# Mutating a minibinder against an Actinomadura subtilisin inhibitor domain

The target is a subtilisin inhibitor domain-containing protein from Actinomadura.

Target sequence: MRKSPFGVAFLVALAAASPAHAVTPAGKLGITLYNLREGSTLRWSLTCSPDGGTHPAAGDACTRLRKIKGDLDELRYKNPDCPQDFDPREVDIRGTWNGRSVQLKERYPNEPCLRAATAPIVPTG

Starting binder: NMNSPEMQARIQPVARPAYNRYLARFEAGEVFDDEQLLFLERMAQDKGPSGPKYAELLERARRRRQ

This is the structural model for those sequences.
Amino acid sequence: MRKSPFGVAFLVALAAASPAHAVTPAGKLGITLYNLREGSTLRWSLTCSPDGGTHPAAGDACTRLRKIKGDLDELRYKNPDCPQDFDPREVDIRGTWNGRSVQLKERYPNEPCLRAATAPIVPTG
Amino acid sequence: NMNSPEMQARIQPVARPAYNRYLARFEAGEVFDDEQLLFLERMAQDKGPSGPKYAELLERARRRRQ
């Protein structure tokens, strides 16, 4: 493998270094998913603008959150265009969105119904 | 409506084995982690008859952690 270090014209568009302190995100959510049959708990952190946290798909999750303007009531189980298996899940989402406290506690009949209502905000993979 | 009394009654038998598994693991000496305690905390808030059982187990599990 060859690198050619000589003859490099040093054109530096130095991006200004970011300040040492973090930008305050517009959204900051804790997401908890309970499997009521198995007795298991999964948790993620999600920040938006900038997008991040432990969430595996923060960019996609934040895109939907921005579309619904942080209105977590949009994620409730309302439309059962999903399988009829009974294998219940419960979600607890809490945090802030543009300075406003937001919260959701909602149960879903199964994972496909949870996914249909909440994807990609609640990870299901 | 997943929050209706009828739906909550359907959930209870599906979720009862989880309580029994938690109790068995606790009696076998397991020290529960934060996610396990959080599950017990959530179920202890349920209004049905399993809520008090989860609350009792939660207090025992918290004491073991101390």
């Amino acid at each position: 493998m060859r690198k050619s270090p000589f003859g490099v014209a040093f054109l530096v568009a130095l991006a200004a270094a970011s300040p040492a302190h973090a930008v305050t995100p517009a959204g900051k959510l804790g997401i908890t998913l309970y499997n009521l049959r198995e007795g298991s708990t999964l948790r993620w952190s999600l920040t938006c603008s900038p997008d991040g946290g432990t969430h595996p798909a923060a960019g996609d999750a934040c895109t939907r959150l921005r579309k619904i303007k942080g209105d977590l009531d949009e994620l409730r189980y309302k439309n059962p265009d999903c399988p009829q298996d009974f294998d219940p899940r419960e979600v607890d989402i809490r945090g802030t969105w543009n300075g406003r406290s937001v919260q959701l506690k909602e149960r879903y009949p199964n994972e496909p119904c949870l996914r249909a209502a909440t994807a990609p905000i609640v990870p299901t993979g | 409506n997943m929050n209706s009394p009828e739906m909550q009654a359907r959930i209870q038998p599906v979720a009862r084995p989880a309580y029994n598994r938690y109790l068995a693991r606790f009696e076998a000496g397991e020290v529960f982690d934060d996610e396990q305690l959080l599950f017990l905390e959530r179920m202890a808030q349920d209004k049905g008859p399993s809520g008090p059982k989860y609350a009792e187990l939660l207090e025992r599990a918290r004491r073991r952690r101390q």

All structures and binding effects described here were computed, and none were measured.

## Trial 1: A15I

With A15I, the binder was predicted to grip the target better. Position 15, in the first helix, only grazed target L36 before and after. The binder's V14 and M43, however, now packed against L36, while its R21 lost a hydrogen bond to the target's E38 backbone and its D46 a salt bridge to target R107. The benefit may have come indirectly, from better burial of L36. This variant became the current lead.

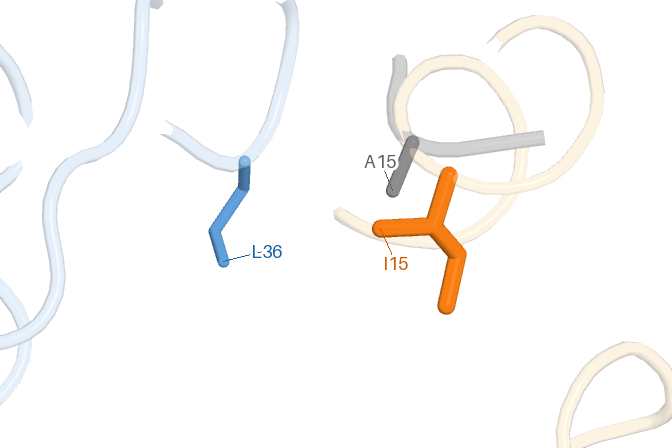
A15I beside target L36, with the old side chain in gray, the new one in orange and target residues in blue. Here and below, any dashes link polar atoms that lie close in one sampled model; a bond that most other predictions lack is treated as absent in the text.

## Trial 2: I11V

The predicted binding verdict on I11V was much worse. In the first helix, isoleucine lay against target F86, P88 and R107. Valine, one carbon smaller, no longer reached P88, suggesting that this nonpolar patch needed to be closely filled.

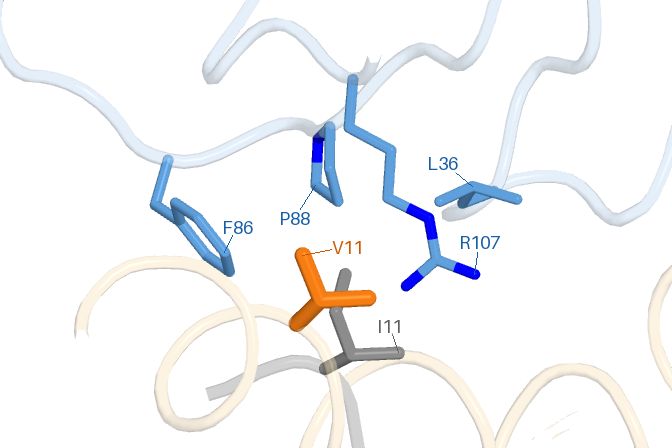
I11V with target L36, F86, P88 and R107.

## Trial 3: R10L

R10L was predicted to impair binding severely. The first helix's R10 had rested against target F86, and with leucine the complex could not be modelled confidently. Arginine can offer an aromatic ring both a long chain and a flat, charged tip, a combination leucine lacks.

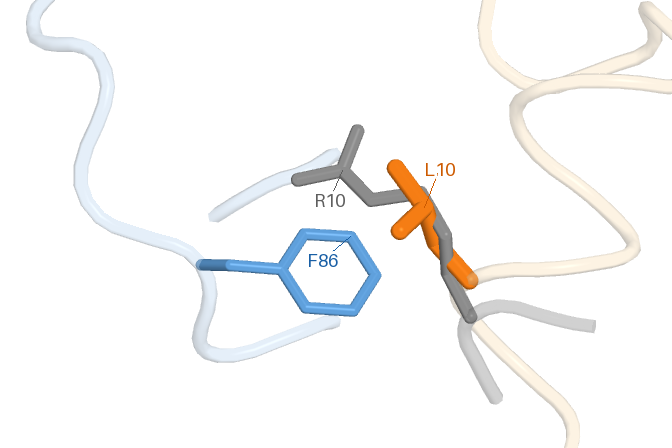
R10L near target F86.

## Trial 4: D34L

In terms of predicted binding, D34L left the binder on par with the current lead. Either side chain, in the second helix, merely brushed target R43. The binder's E35 lost its salt bridge to R43, and its L38 lost contact with target Y34, at no evident net cost. The mutation was not kept.

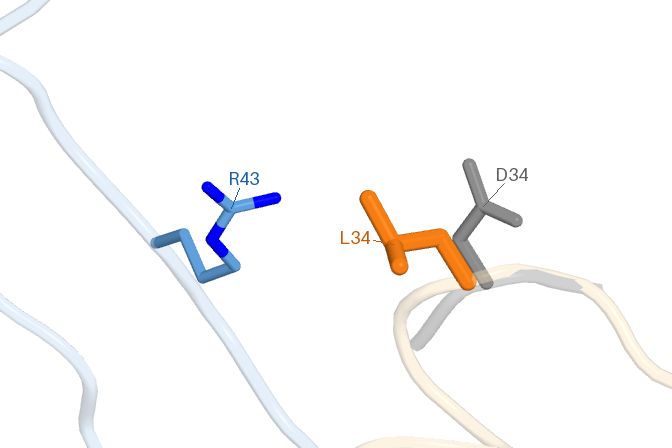
D34L near target R43.

## Trial 5: V14Q

Set against the current lead, V14Q was predicted to bind more weakly. Valine in the first helix nestled among target L36, R37, F86 and P88. Glutamine kept all but L36, which the binder's I15 picked up, and binder I11 lost touch with target P88. A longer, polar side chain seemed a poor match for this largely greasy site.

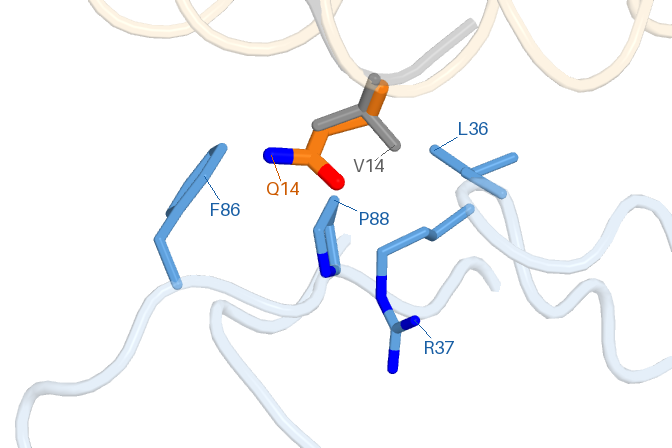
V14Q among target L36, R37, F86 and P88.

## Trial 6: R10N

With R10N, the modelled grip on the target was far worse. Arginine's contact with target F86 gave way to a complex with no reliable placement. Short, polar asparagine apparently substituted no better than leucine had.

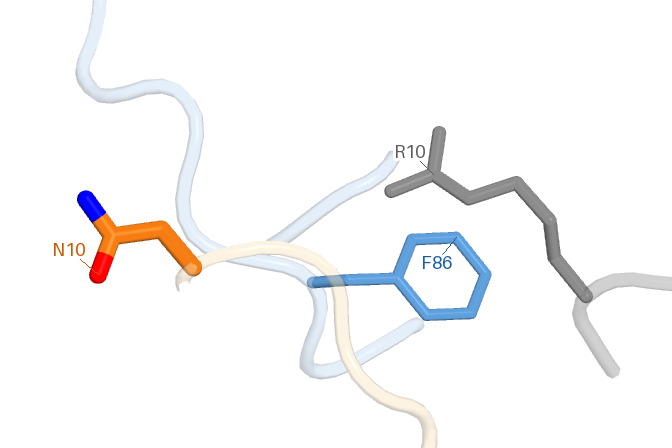
R10N, overlaid on the earlier design's pose, near target F86.

## Trial 7: R21W

For R21W, the computed verdict was a steep decline in binding. From the first helix, arginine donated a hydrogen bond to the backbone of target R37. The tryptophan variant yielded no trustworthy pose, perhaps because a rigid ring could not reach that backbone as a flexible arginine could.

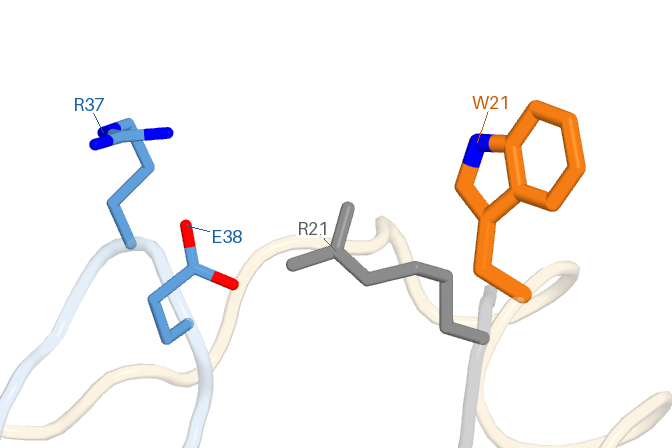
R21W, overlaid on the earlier design's pose, with target R37 and E38.

## Trial 8: M7Y

M7Y was predicted to improve binding. Methionine, early in the first helix, had packed against target F86. Tyrosine kept that contact and also lay against target R107, forming a hydrogen bond to it. A ring with a polar tip plausibly suited these aromatic and charged neighbors, outweighing the lost contact between binder L38 and target Y34. The current lead now carried A15I/M7Y.

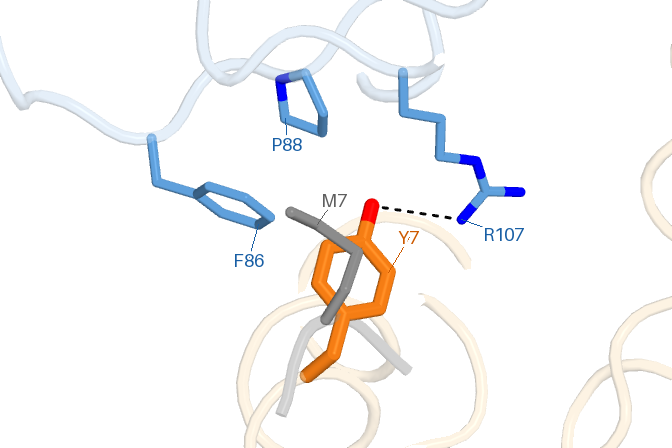
M7Y with target F86, P88 and R107.

## Trial 9: A18Y

As a binder, A18Y was expected to be far inferior to the current lead. The small alanine in the first helix only skimmed target L36 and R37, and tyrosine left the complex without a dependable pose. There may have been too little room beside this target loop.

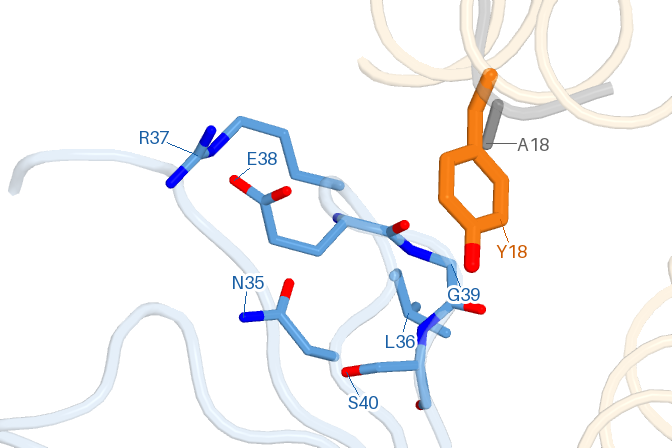
A18Y, overlaid on the earlier design's pose, with target N35, L36, R37, E38, G39 and S40.

## Trial 10: E35K

E35K and the current lead were expected to bind about equally. Reversing this charge in the second helix removed the salt bridge to target R43, but lysine still packed against target T41 and kept the backbone hydrogen bond to it. The salt bridge thus looked dispensable. The lead retained glutamate.

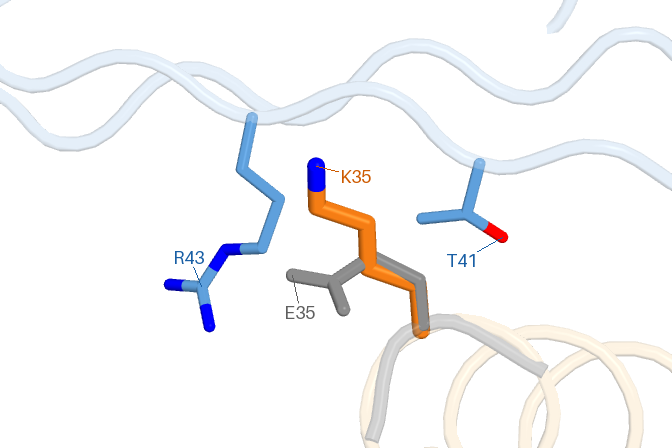
E35K with target T41 and R43.

## Trial 11: A18M

With A18M, the binder was predicted to hold the target far less well. Methionine reached further than alanine, pressing against target R37, E38 and G39. Binder M2 gained contacts with target Y77 and P109, and I11 with target L36, but Y7 lost its hydrogen bond to target R107. As with tyrosine here, extra bulk may have disturbed the fit, even though it added contacts.

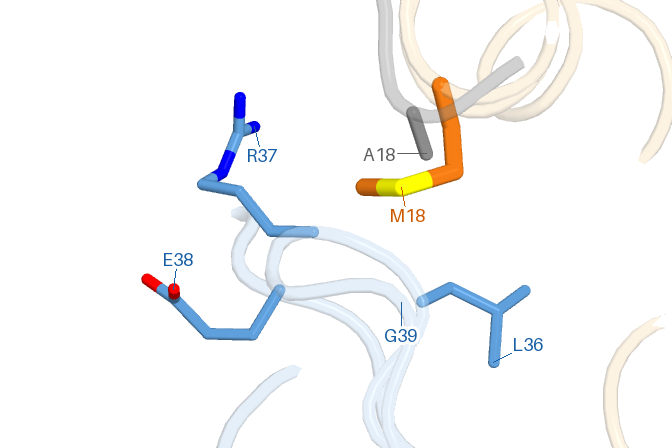
A18M with target L36, R37, E38 and G39.

## Trial 12: Q45R

The modelled binding verdict on Q45R was essentially no change. Glutamine in the second helix had scarcely met target K105, and arginine made no lasting target contact. The position seemed peripheral, and the mutation was dropped.

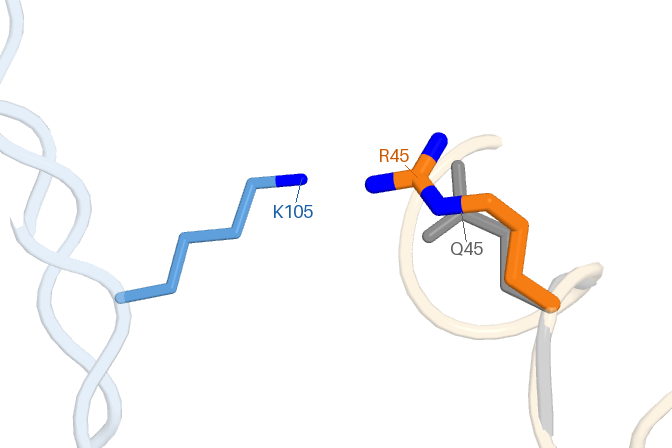
Q45R near target K105.

## Trial 13: R10W

R10W was computed to weaken binding sharply. Tryptophan packed against target F86 just as arginine had, so the contacts did not explain the drop. Together with leucine and asparagine, it suggested that arginine's particular shape or charge mattered.

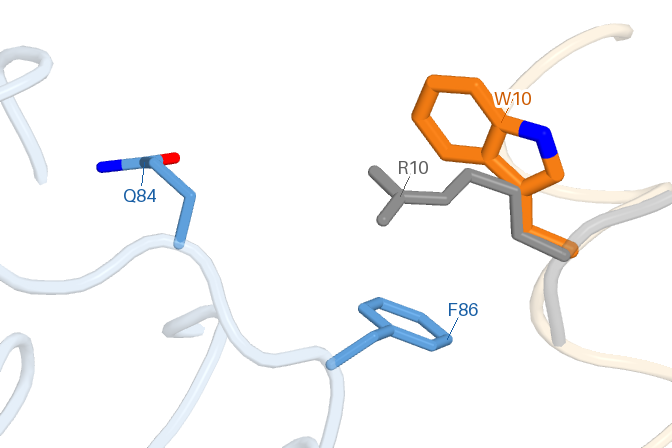
R10W with target Q84 and F86.

## Trial 14: R21Y

In predicted binding, R21Y fell far below the current lead. It removed the arginine that bonded to the target's R37 backbone, and no convincing pose emerged. Tyrosine, like tryptophan, can donate a hydrogen bond, but may have lacked the necessary geometry or charge.

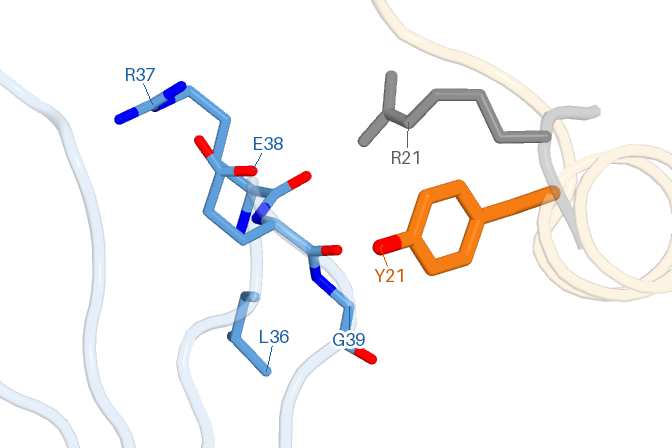
R21Y, overlaid on the earlier design's pose, with target L36, R37, E38 and G39.

## Trial 15: V14G

Compared with the current lead, V14G was computed to bind much more weakly. Glycine removed the side chain that sat among target L36, R37, F86 and P88, and the binder could no longer be placed with confidence. It likely left a gap, and may also have loosened the helix.

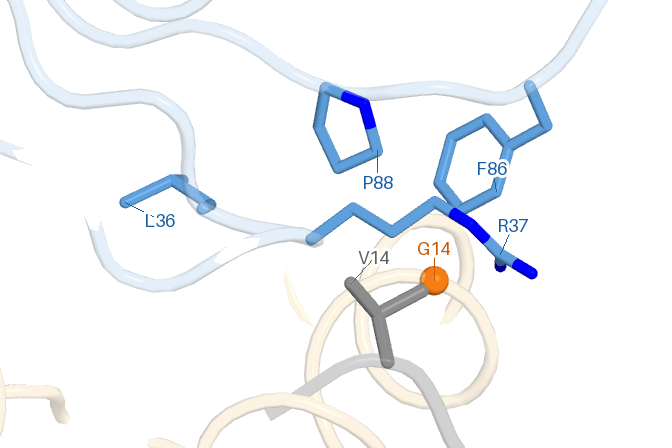
V14G, overlaid on the earlier design's pose, with target L36, R37, F86 and P88.

## Trial 16: I15M

With I15M, the predicted grip stayed about the same. Isoleucine's faint touch on target L36 gave way to no consistent contact, while binder I11 now packed against L36. This fit an indirect role for position 15, where either larger nonpolar residue served. Isoleucine stayed.

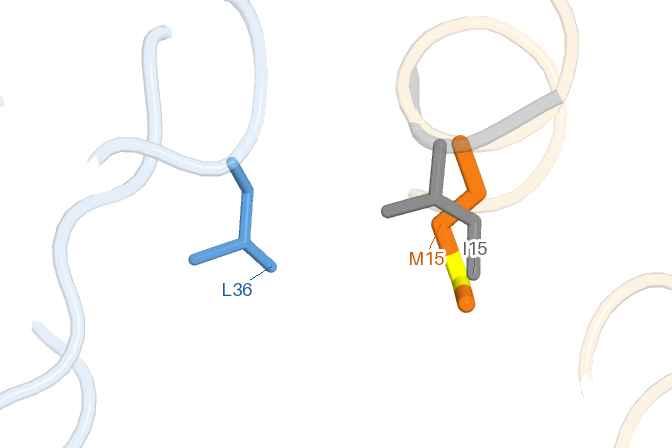
I15M near target L36.

## The final design

The best design overall was A15I/M7Y, predicted to bind far better than the start, with a confidently modelled interface.

Final binder: NMNSPEYQARIQPVIRPAYNRYLARFEAGEVFDDEQLLFLERMAQDKGPSGPKYAELLERARRRRQ

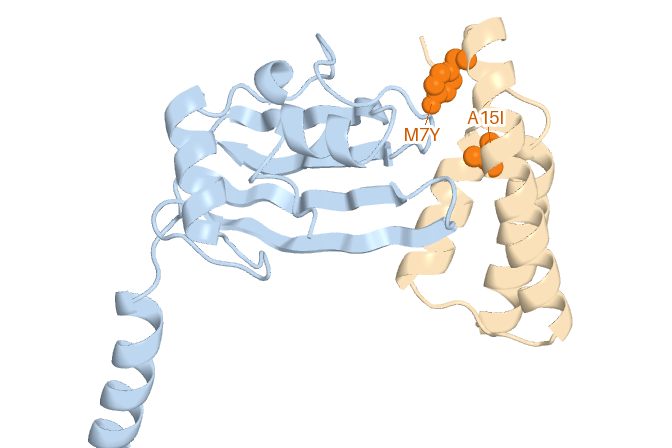
The final complex, with the target in pale blue, the binder in pale orange and the side chains changed from the start as orange spheres.

## What this target wants from a binder

The predictions favored close nonpolar packing from the first helix onto target L36, F86 and P88. That meant isoleucine at binder position 11, valine at 14 and a nonpolar residue larger than alanine at 15. Tyrosine suited position 7, where it spanned target F86 and R107. Arginine was preferred at 10, against target F86, and at 21, bonded to the target's R37 backbone.

The binder's M2, Y22, L38, F39, R42 and M43 also contributed to the interface, with R42 forming a salt bridge to target E90, but none was mutated, so their preferences remained untested. Binder positions 34, 35 and 45 tolerated the changes tried without benefiting.

The predictions argued against shrinking binder positions 11 or 14, putting glutamine at 14, replacing either arginine at 10 or 21, and adding bulk in place of A18.